The target is a leucine--tRNA ligase from a Marinimicrobia bacterium, possibly just one domain of the enzyme.

Target sequence: MPHLAQELWALSGNKSELTFTDWPNYDENQILSDKLKLAVQINGKRRSEIEVDLNMEENDIKQFAKTDSKIIRYLEEKEIVKEIYVKGRLVNIVVK

Starting binder sequence: SYIIDEAVRVSKLIYRRVMREFPNASYSAQFYLVFANGRRFYEEYLGRNGIDLSDDDLGVLSVRIADLLMAGASDDAMERVFREFVDAQ

In silico complex, binder last:
């Protein structure tokens, strides 16, 4: 049953990439400091990490991610389709 | 269109699993889980079928399908999106 094998693959996931089995355990680690380390992704692939204040608002976090020195080159001459912030974990910027 | 039919079916299974296992997560968290698990599946499944999408195309495909799934859109709407990427090969 080829579609069953693909279905099992899709659901088994890799635990290192915020898969079904790893979510939402990460939220508990952010309580240990006034700062958060957030992954910054372009099109679902991690390209950088930023450090932000615990109280920083979502829109400011997104702007901080977009101006990161390692991120700027991935945005050059591209359109931002969506910006996804997962609190305490990551910013994902989808570009085309 | 066996490839596209299977992609739609698995996308719906991913969505149902996210909603079943994380019913109380934020919208952004649920959206990201649908996006990320979808992206991983599309890359491998389409690649096995000779369709190698760029990172940009995988990101766009995955976010567009996640948008449709979260909105309760029809299978036909998702099929049209998949065709944009699959038929370009």
């Amino acid at each position: 049953m080829p579609h069953l094998a693909q279905e099992l693959w899709a659901l088994s996931g890799n635990k290192s990439e915020l898969t079904f089995t790893d979510w939402p355990n990460y939220d508990e680690n952010q309580i240990l400091s006034d700062k958060l380390k957030l992954a910054v992704q372009i099109n679902g692939k991690r390209r950088s990490e930023i450090e932000v204040d615990l109280n920083m608002e979502e829109n400011d976090i997104k702007q901080f991610a977009k101006t990161d020195s390692k991120i700027i080159r991935y945005l050059e001459e591209k359109e931002i389709v969506k910006e996804i912030y997962v609190k305490g974990r990551l910013v994902n910027i989808v570009v085309k | 269109s066996y490839i596209i039919d299977e992609a739609v079916r698995v996308s719906k299974l991913i969505y149902r699993r996210v909603m079943r296992e994380f019913p109380n997560a934020s919208y952004s968290a649920q959206f990201y889980l649908v996006f990320a698990n979808g992206r991983r599946f599309y890359e491998e499944y389409l690649g096995r079928n000779g369709i190698d999408l760029s990172d940009d195309d995988l990101g766009v495909l995955s976010v567009r399908i996640a948008d449709l799934l979260m909105a309760g859109a029809s299978d036909d709407a998702m099929e049209r999106v998949f065709r944009e990427f699959v038929d370009a090969q």

Every structure and every effect on binding described here is a computed prediction, not a measurement.

## Round 1: E6R

We begin in the binder's first helix, where E6 rests against target H3. The mutation E6R reverses its charge. Introducing it is predicted to decrease affinity for the target, so the starting sequence remains the working design.

The variant cannot be placed on the target with confidence, which leaves no new contacts to read. Glutamate may suit the neighboring histidine better than arginine does, but that is only an inference.

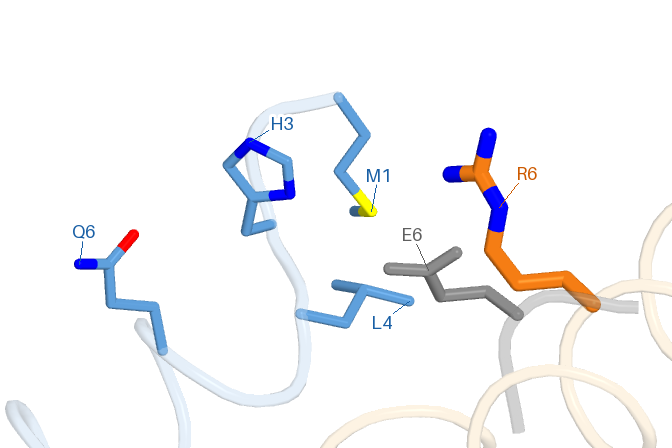
E6R near target M1, H3, L4 and Q6, with the old side chain in gray, the new one in orange and target residues in blue, as in all the close-ups. Each close-up shows one of several predicted models, with close polar atoms joined by dashes; the description keeps to bonds found in a majority of the models.

## Round 2: D55L

In the third helix, binder D55 lies against target K45 and forms salt bridges with K45 and R47, both on a strand. D55L substitutes a hydrophobic side chain of similar size. The predicted interface is far worse than that of the working design, and the mutation is dropped.

No reliable binding pose emerges. Leucine cannot pair with lysine or arginine, so the likely cause is the loss of the negative charge facing this basic patch.

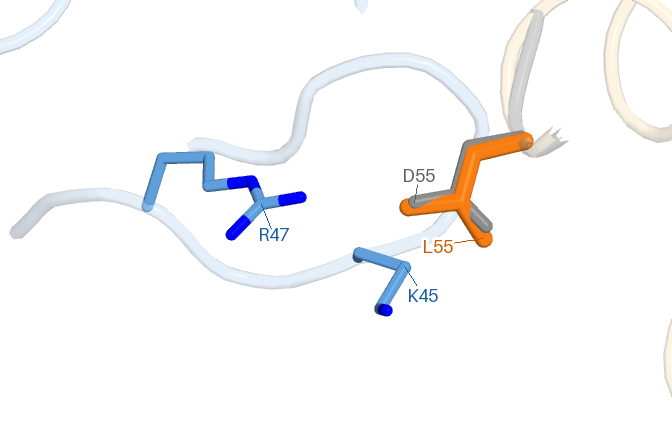
The D55L variant laid onto the earlier design's pose, beside target K45 and R47.

## Round 3: F35L

Binder F35, in the second helix, packs against target G44, N92 and V94. F35L keeps the position hydrophobic but removes the ring. From the prediction, one would expect this variant to bind much more weakly, and F35 stays.

Again the pose is uncertain. Glycine has no side chain, so target G44 leaves backbone exposed, and a flat ring plausibly covers that surface better than a smaller, branched leucine.

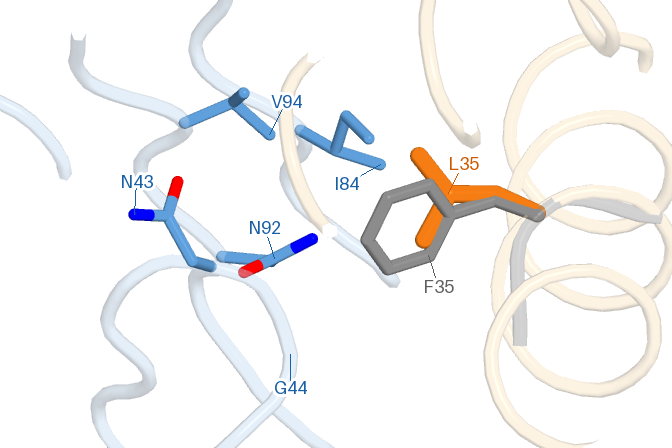
The F35L variant laid onto the earlier design's pose, with target N43, G44, I84, N92 and V94.

## Round 4: L13R

Binder L13, in the first helix, has no consistent contact with the target. L13R puts a long, positively charged side chain there. The mutation is likely an improvement in predicted binding, and it enters the working design.

R13 lies against target E7 and forms a salt bridge with it, while binder L33 gains contact with target F20. The benefit may come from arginine reaching an acidic partner that leucine could not use.

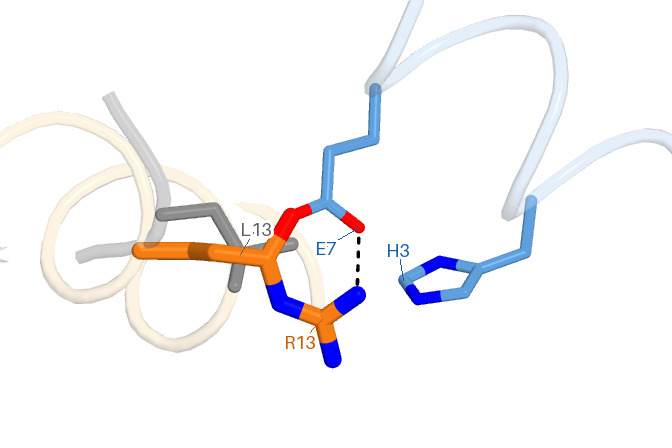
L13R with target H3 and E7.

## Round 5: G59S

Binder G59, in the third helix, only grazes target N43 and V94. G59S adds a small polar side chain. In the model, this probably leaves the binder holding the target far less tightly, so glycine is kept.

The variant has no dependable pose. A residue with little contact can still matter: the helix may approach the target so closely here that even serine does not fit.

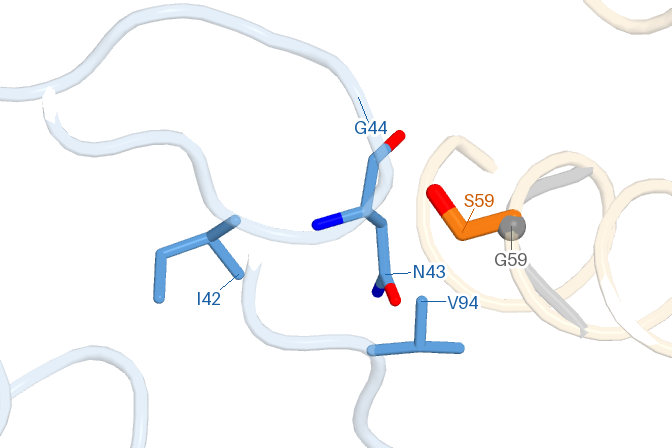
The G59S variant laid onto the earlier design's pose, near target I42, N43, G44 and V94.

## Round 6: S28D

In the second helix, binder S28 brushes the target strand at I84, Y85 and V86. S28D gives the position a negative charge. Introducing it increases the computed affinity, and the working design now carries L13R and S28D.

The pose shifts, and binder Y32 settles against target N92. D28 itself ends up near target E58, a like charge that should repel it. Its own contacts therefore do not explain the gain, which may come from the repositioning.

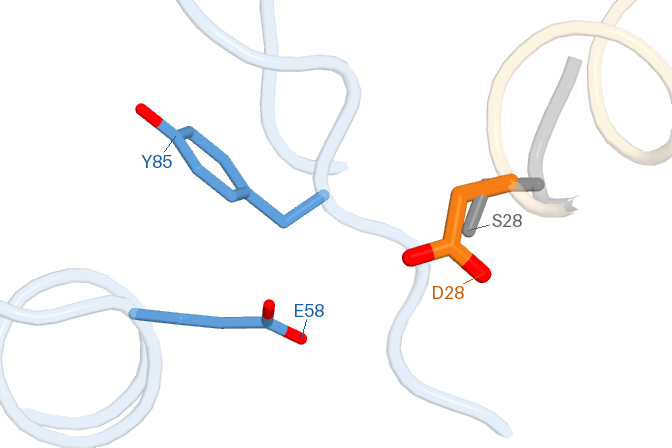
S28D with target E58 and Y85.

## Round 7: E6L

In the current pose, binder E6 makes only glancing contact with target P2. E6L replaces the acid with a hydrophobic residue. The modelled interface is likely worse than that of the working design, so E6 remains.

L6 packs against target E7, and the binder moves. Both arginine and leucine have now fared worse here, which suggests that the glutamate contributes something, perhaps its charge, that its sparse contacts do not reveal.

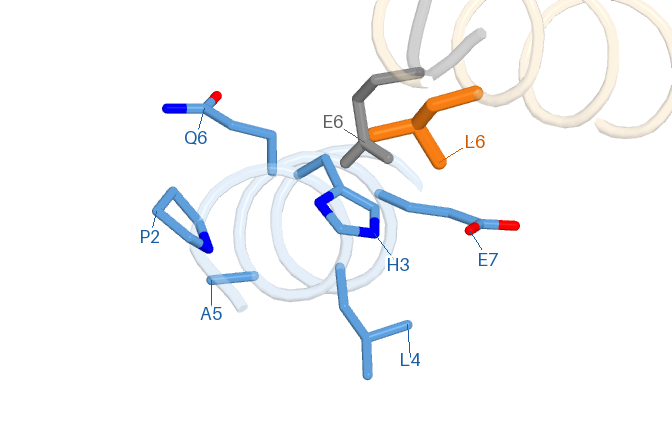
E6L beside the target stretch from P2 to E7.

## Round 8: V63L

Binder V63, in the third helix, packs against target K82 and V94. V63L lengthens the side chain by one carbon. One would expect the variant to bind more tightly, and it becomes the working design.

L63 keeps those partners and also reaches target V81. The pose adjusts, and binder F35 loses contact with target N92. Leucine probably covers more of the greasy surface formed by the valines and the hydrocarbon stem of the lysine. It also favors helices more than valine does.

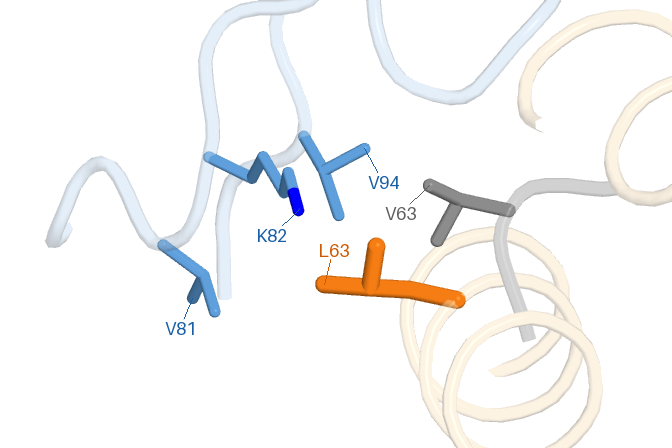
V63L with target V81, K82 and V94.

## Round 9: R40D

Binder R40, in the second helix, leans on target L8. R40D shortens the side chain and reverses its charge. For predicted binding this is likely a wash, and the working design keeps R40.

In a shifted pose, D40 touches target K15. Binder R17 and V18 gain contact with target F20, and binder F22 with target W23. These additions bring no net benefit, and the position seems not to depend on its charge.

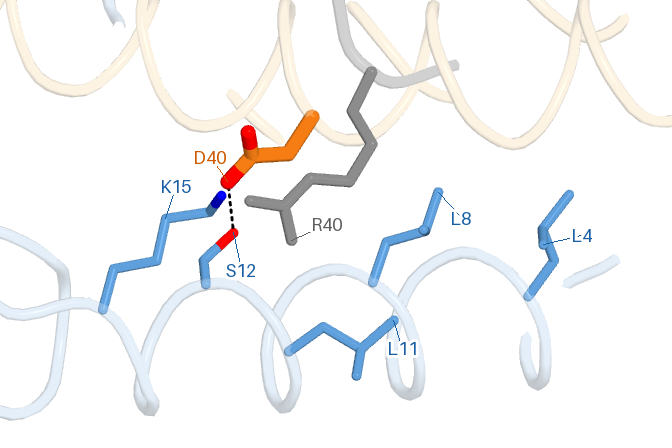
R40D with target L4, L8, L11, S12 and K15.

## Round 10: V60F

Binder V60, in the third helix, sits against target K96. V60F puts a large aromatic ring in its place. This probably leaves the modelled binder attached less tightly, and the mutation is set aside.

F60 touches target V81 as well as K96, and the pose changes. Reaching V81 accompanied a gain in round 8, so that contact alone is no guarantee. The ring may be too bulky to fit without disturbing how the helix sits.

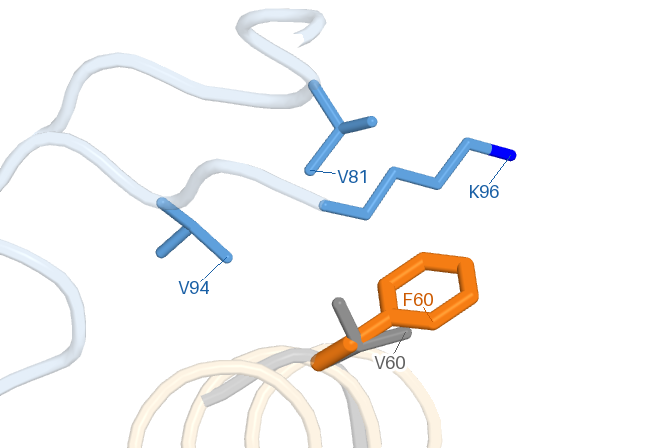
V60F with target V81, V94 and K96, the old binder laid onto the new pose.

## Round 11: D56Y

Binder D56, also in the third helix, hydrogen bonds to target N43 and forms a salt bridge with target K78, both in loops. D56Y trades the acid for a neutral aromatic residue. Introducing it lowers the predicted affinity, so D56 is retained.

Y56 makes a backbone hydrogen bond with N43 and packs against target K78 and V95. The binder shifts, and its F22 meets target W23. The added packing apparently does not repay the lost salt bridge.

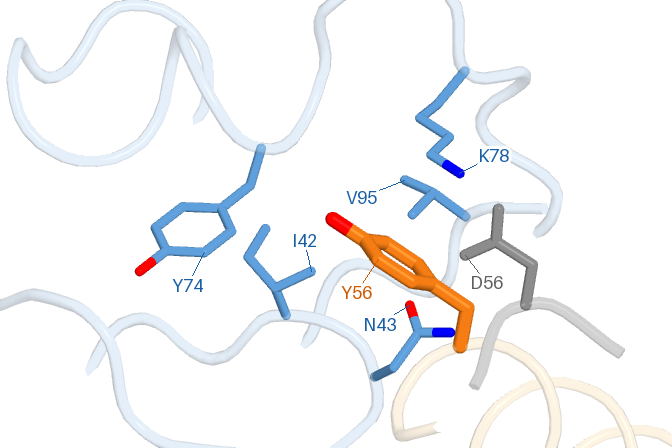
D56Y with target I42, N43, Y74, K78 and V95.

## Round 12: D55S

We return to binder D55, still paired with target K45 and R47. D55S makes it small, polar and uncharged. The computed interface is far worse than that of the working design, which stays as it is.

The pose moves, and S55 only skims target N43 and K45. Hydrophobic leucine and polar serine both do badly here, and neither is charged. The simplest reading is that this site needs the carboxylate.

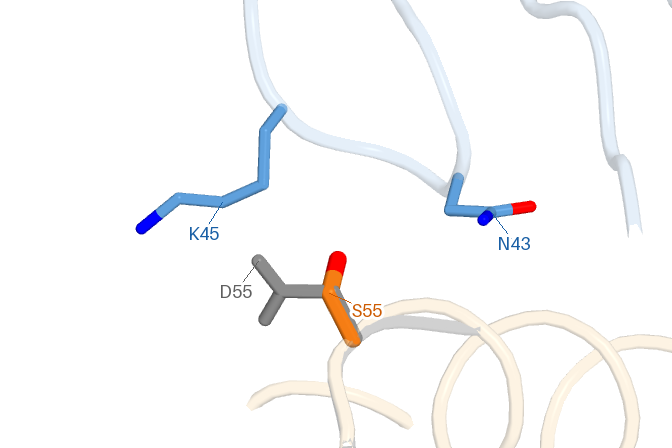
D55S with target N43 and K45, the old binder laid onto the new pose.

## Round 13: E44M

Binder E44, in the second helix, has no steady partner on the target. E44M offers a flexible hydrophobic side chain instead. One would expect this variant to bind more weakly, and it is not carried forward.

M44 packs against target L8 in an altered pose. That pairing looks chemically reasonable, so it does not account for the decline. The shift or the loss of a negative charge may be responsible.

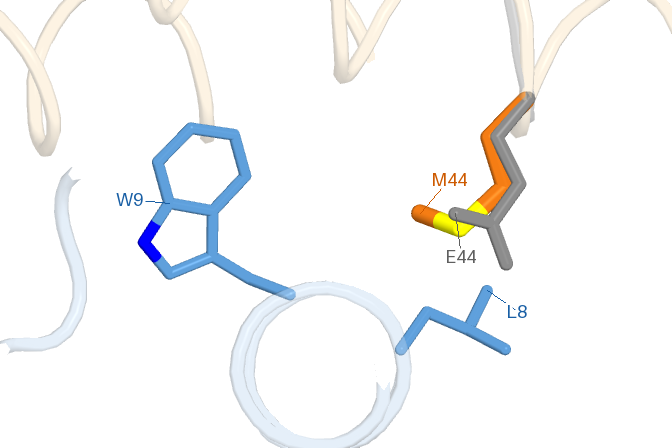
E44M with target L8 and W9, the old binder laid onto the new pose.

## Round 14: F31E

Binder F31, in the second helix, now packs against target I84. F31E exchanges the ring for an acid. This is likely an improvement in modelled binding, and it joins L13R, S28D and V63L in the working design.

E31 still touches I84 and adds a salt bridge with target K82. As the pose shifts, binder F35 regains target N92. Glutamate plausibly suits this mixed surface because its hydrocarbon stem can rest on isoleucine while its tip pairs with lysine.

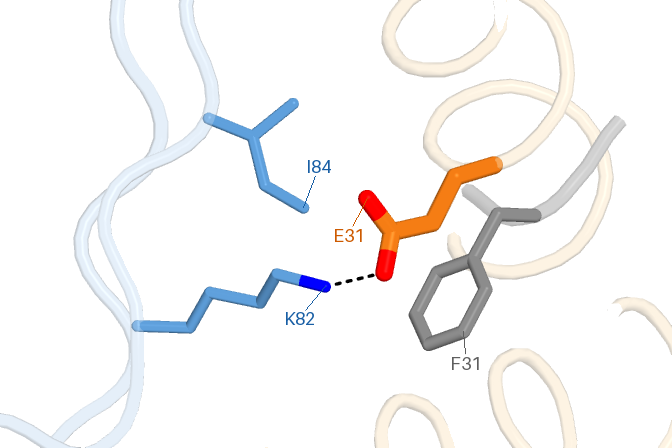
F31E with target K82 and I84.

## Round 15: G59F

Binder G59 still has only faint contact with target N43 and V94. G59F adds a large hydrophobic ring. By the prediction, this probably leaves the binder gripping far less tightly, and G59 stays.

As with serine, no trustworthy pose is found. When a small polar residue and a large nonpolar one both cost so much, lack of space is the likeliest shared cause.

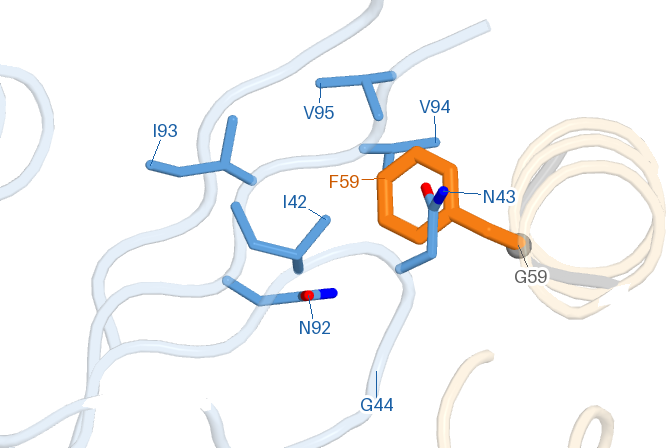
The G59F variant laid onto the earlier design's pose, with target I42, N43, G44, N92, I93, V94 and V95.

## Round 16: R39T

Binder R39, in the second helix, hydrogen bonds to the backbone of target N43 and lies along target K45. R39T makes it short and neutral. Introducing it is predicted to decrease affinity, so the working design keeps arginine.

T39 has no lasting target contact. In the rearranged complex, binder E6 touches target A5, binder I14 touches target W9, and binder E43 forms a salt bridge with target K45, while binder E31 leaves target I84. These gains seem not to replace arginine's reach to the backbone.

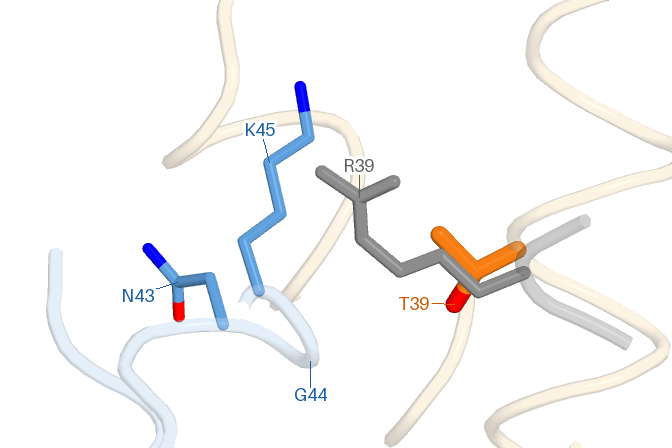
R39T with target N43, G44 and K45.

## Round 17: R40K

Binder R40 now rests on target T19, in a loop. R40K keeps the positive charge but changes the group that carries it. The predicted interface is likely about equal to that of the working design, and R40 is left in place.

K40 hydrogen bonds to target S16 as the pose shifts. Arginine, aspartate and lysine perform alike while finding different partners, which suggests a tolerant position at the edge of the interface.

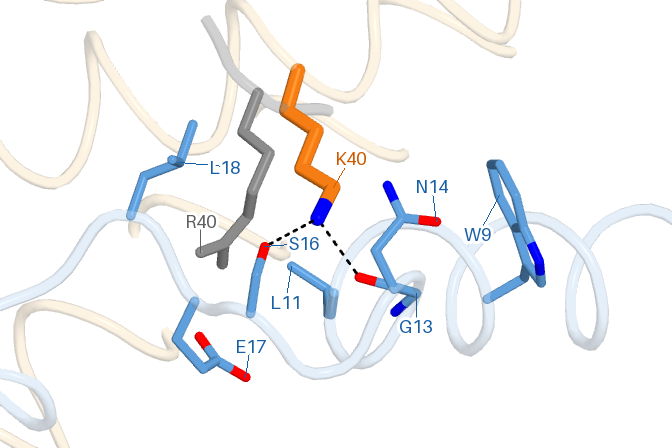
R40K with target W9, L11, G13, N14, S16, E17 and L18.

## Round 18: I14V

Binder I14, in the first helix, makes slight contact with target F20. I14V trims it by one carbon. One would expect the variant to bind about as tightly as the working design, and it is not adopted.

V14 packs against target W9, while binder D55 loses its packing against target K45. These small changes may offset each other, or may simply matter little.

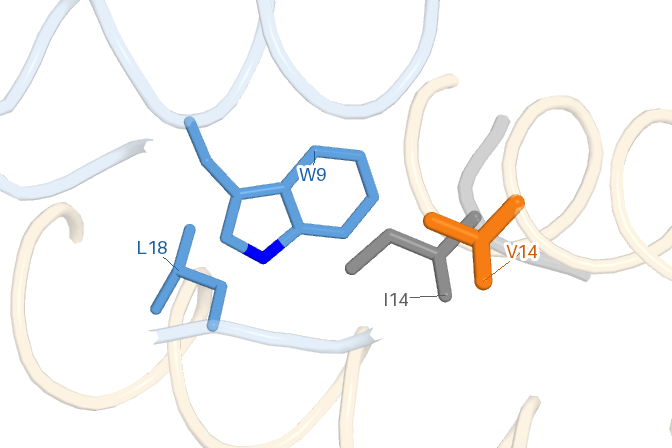
I14V with target W9 and L18.

## What the predictions favor

The best design overall is the one from round 14, carrying L13R, S28D, V63L and F31E. It is predicted to bind far better than the starting design, and its interface is modelled with confidence.

Final binder sequence: SYIIDEAVRVSKRIYRRVMREFPNASYDAQEYLVFANGRRFYEEYLGRNGIDLSDDDLGVLSLRIADLLMAGASDDAMERVFREFVDAQ

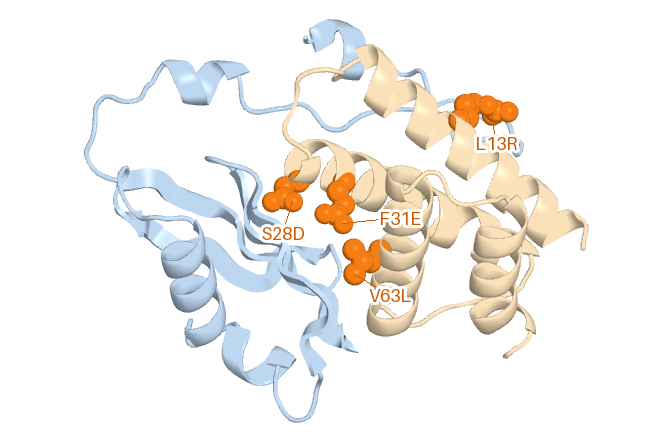
The final complex, with the target in pale blue, the binder in pale orange and the side chains that differ from the start as orange spheres.

The predictions favor acids facing the target's basic residues. Binder D55 pairs with target K45 and R47, binder D56 with target K78, and binder E31 and D67 with target K82. Removing the charge is costly at position 56 and especially at 55.

Alongside these charges, fit matters. The models prefer the ring of binder F35 over target G44, N92 and V94, glycine at 59, compact valine at 60, and leucine at 63 reaching target V81. Binder R39 supplies a long hydrogen bond donor for the backbone of target N43.

Other contacts are present but untested by mutation. Binder Y32 hydrogen bonds to target Q41 and packs against target V86, L90 and N92. Binder R17, V18 and N37 meet target F20, and binder F22 and L33 meet target W23.

Binder R13 and D28 are favored for less certain reasons: the R13 salt bridge is not among the final contacts, and D28 remains near a like charge. Positions 14 and 40 tolerate the changes tried.

The predictions argue against adding a side chain at binder position 59, shrinking 35 or 39, placing a large ring at 60, or neutralizing 55 or 56. They also discourage giving up the glutamates at 6 and 44, where hydrophobic replacements find new contacts yet weaken predicted binding.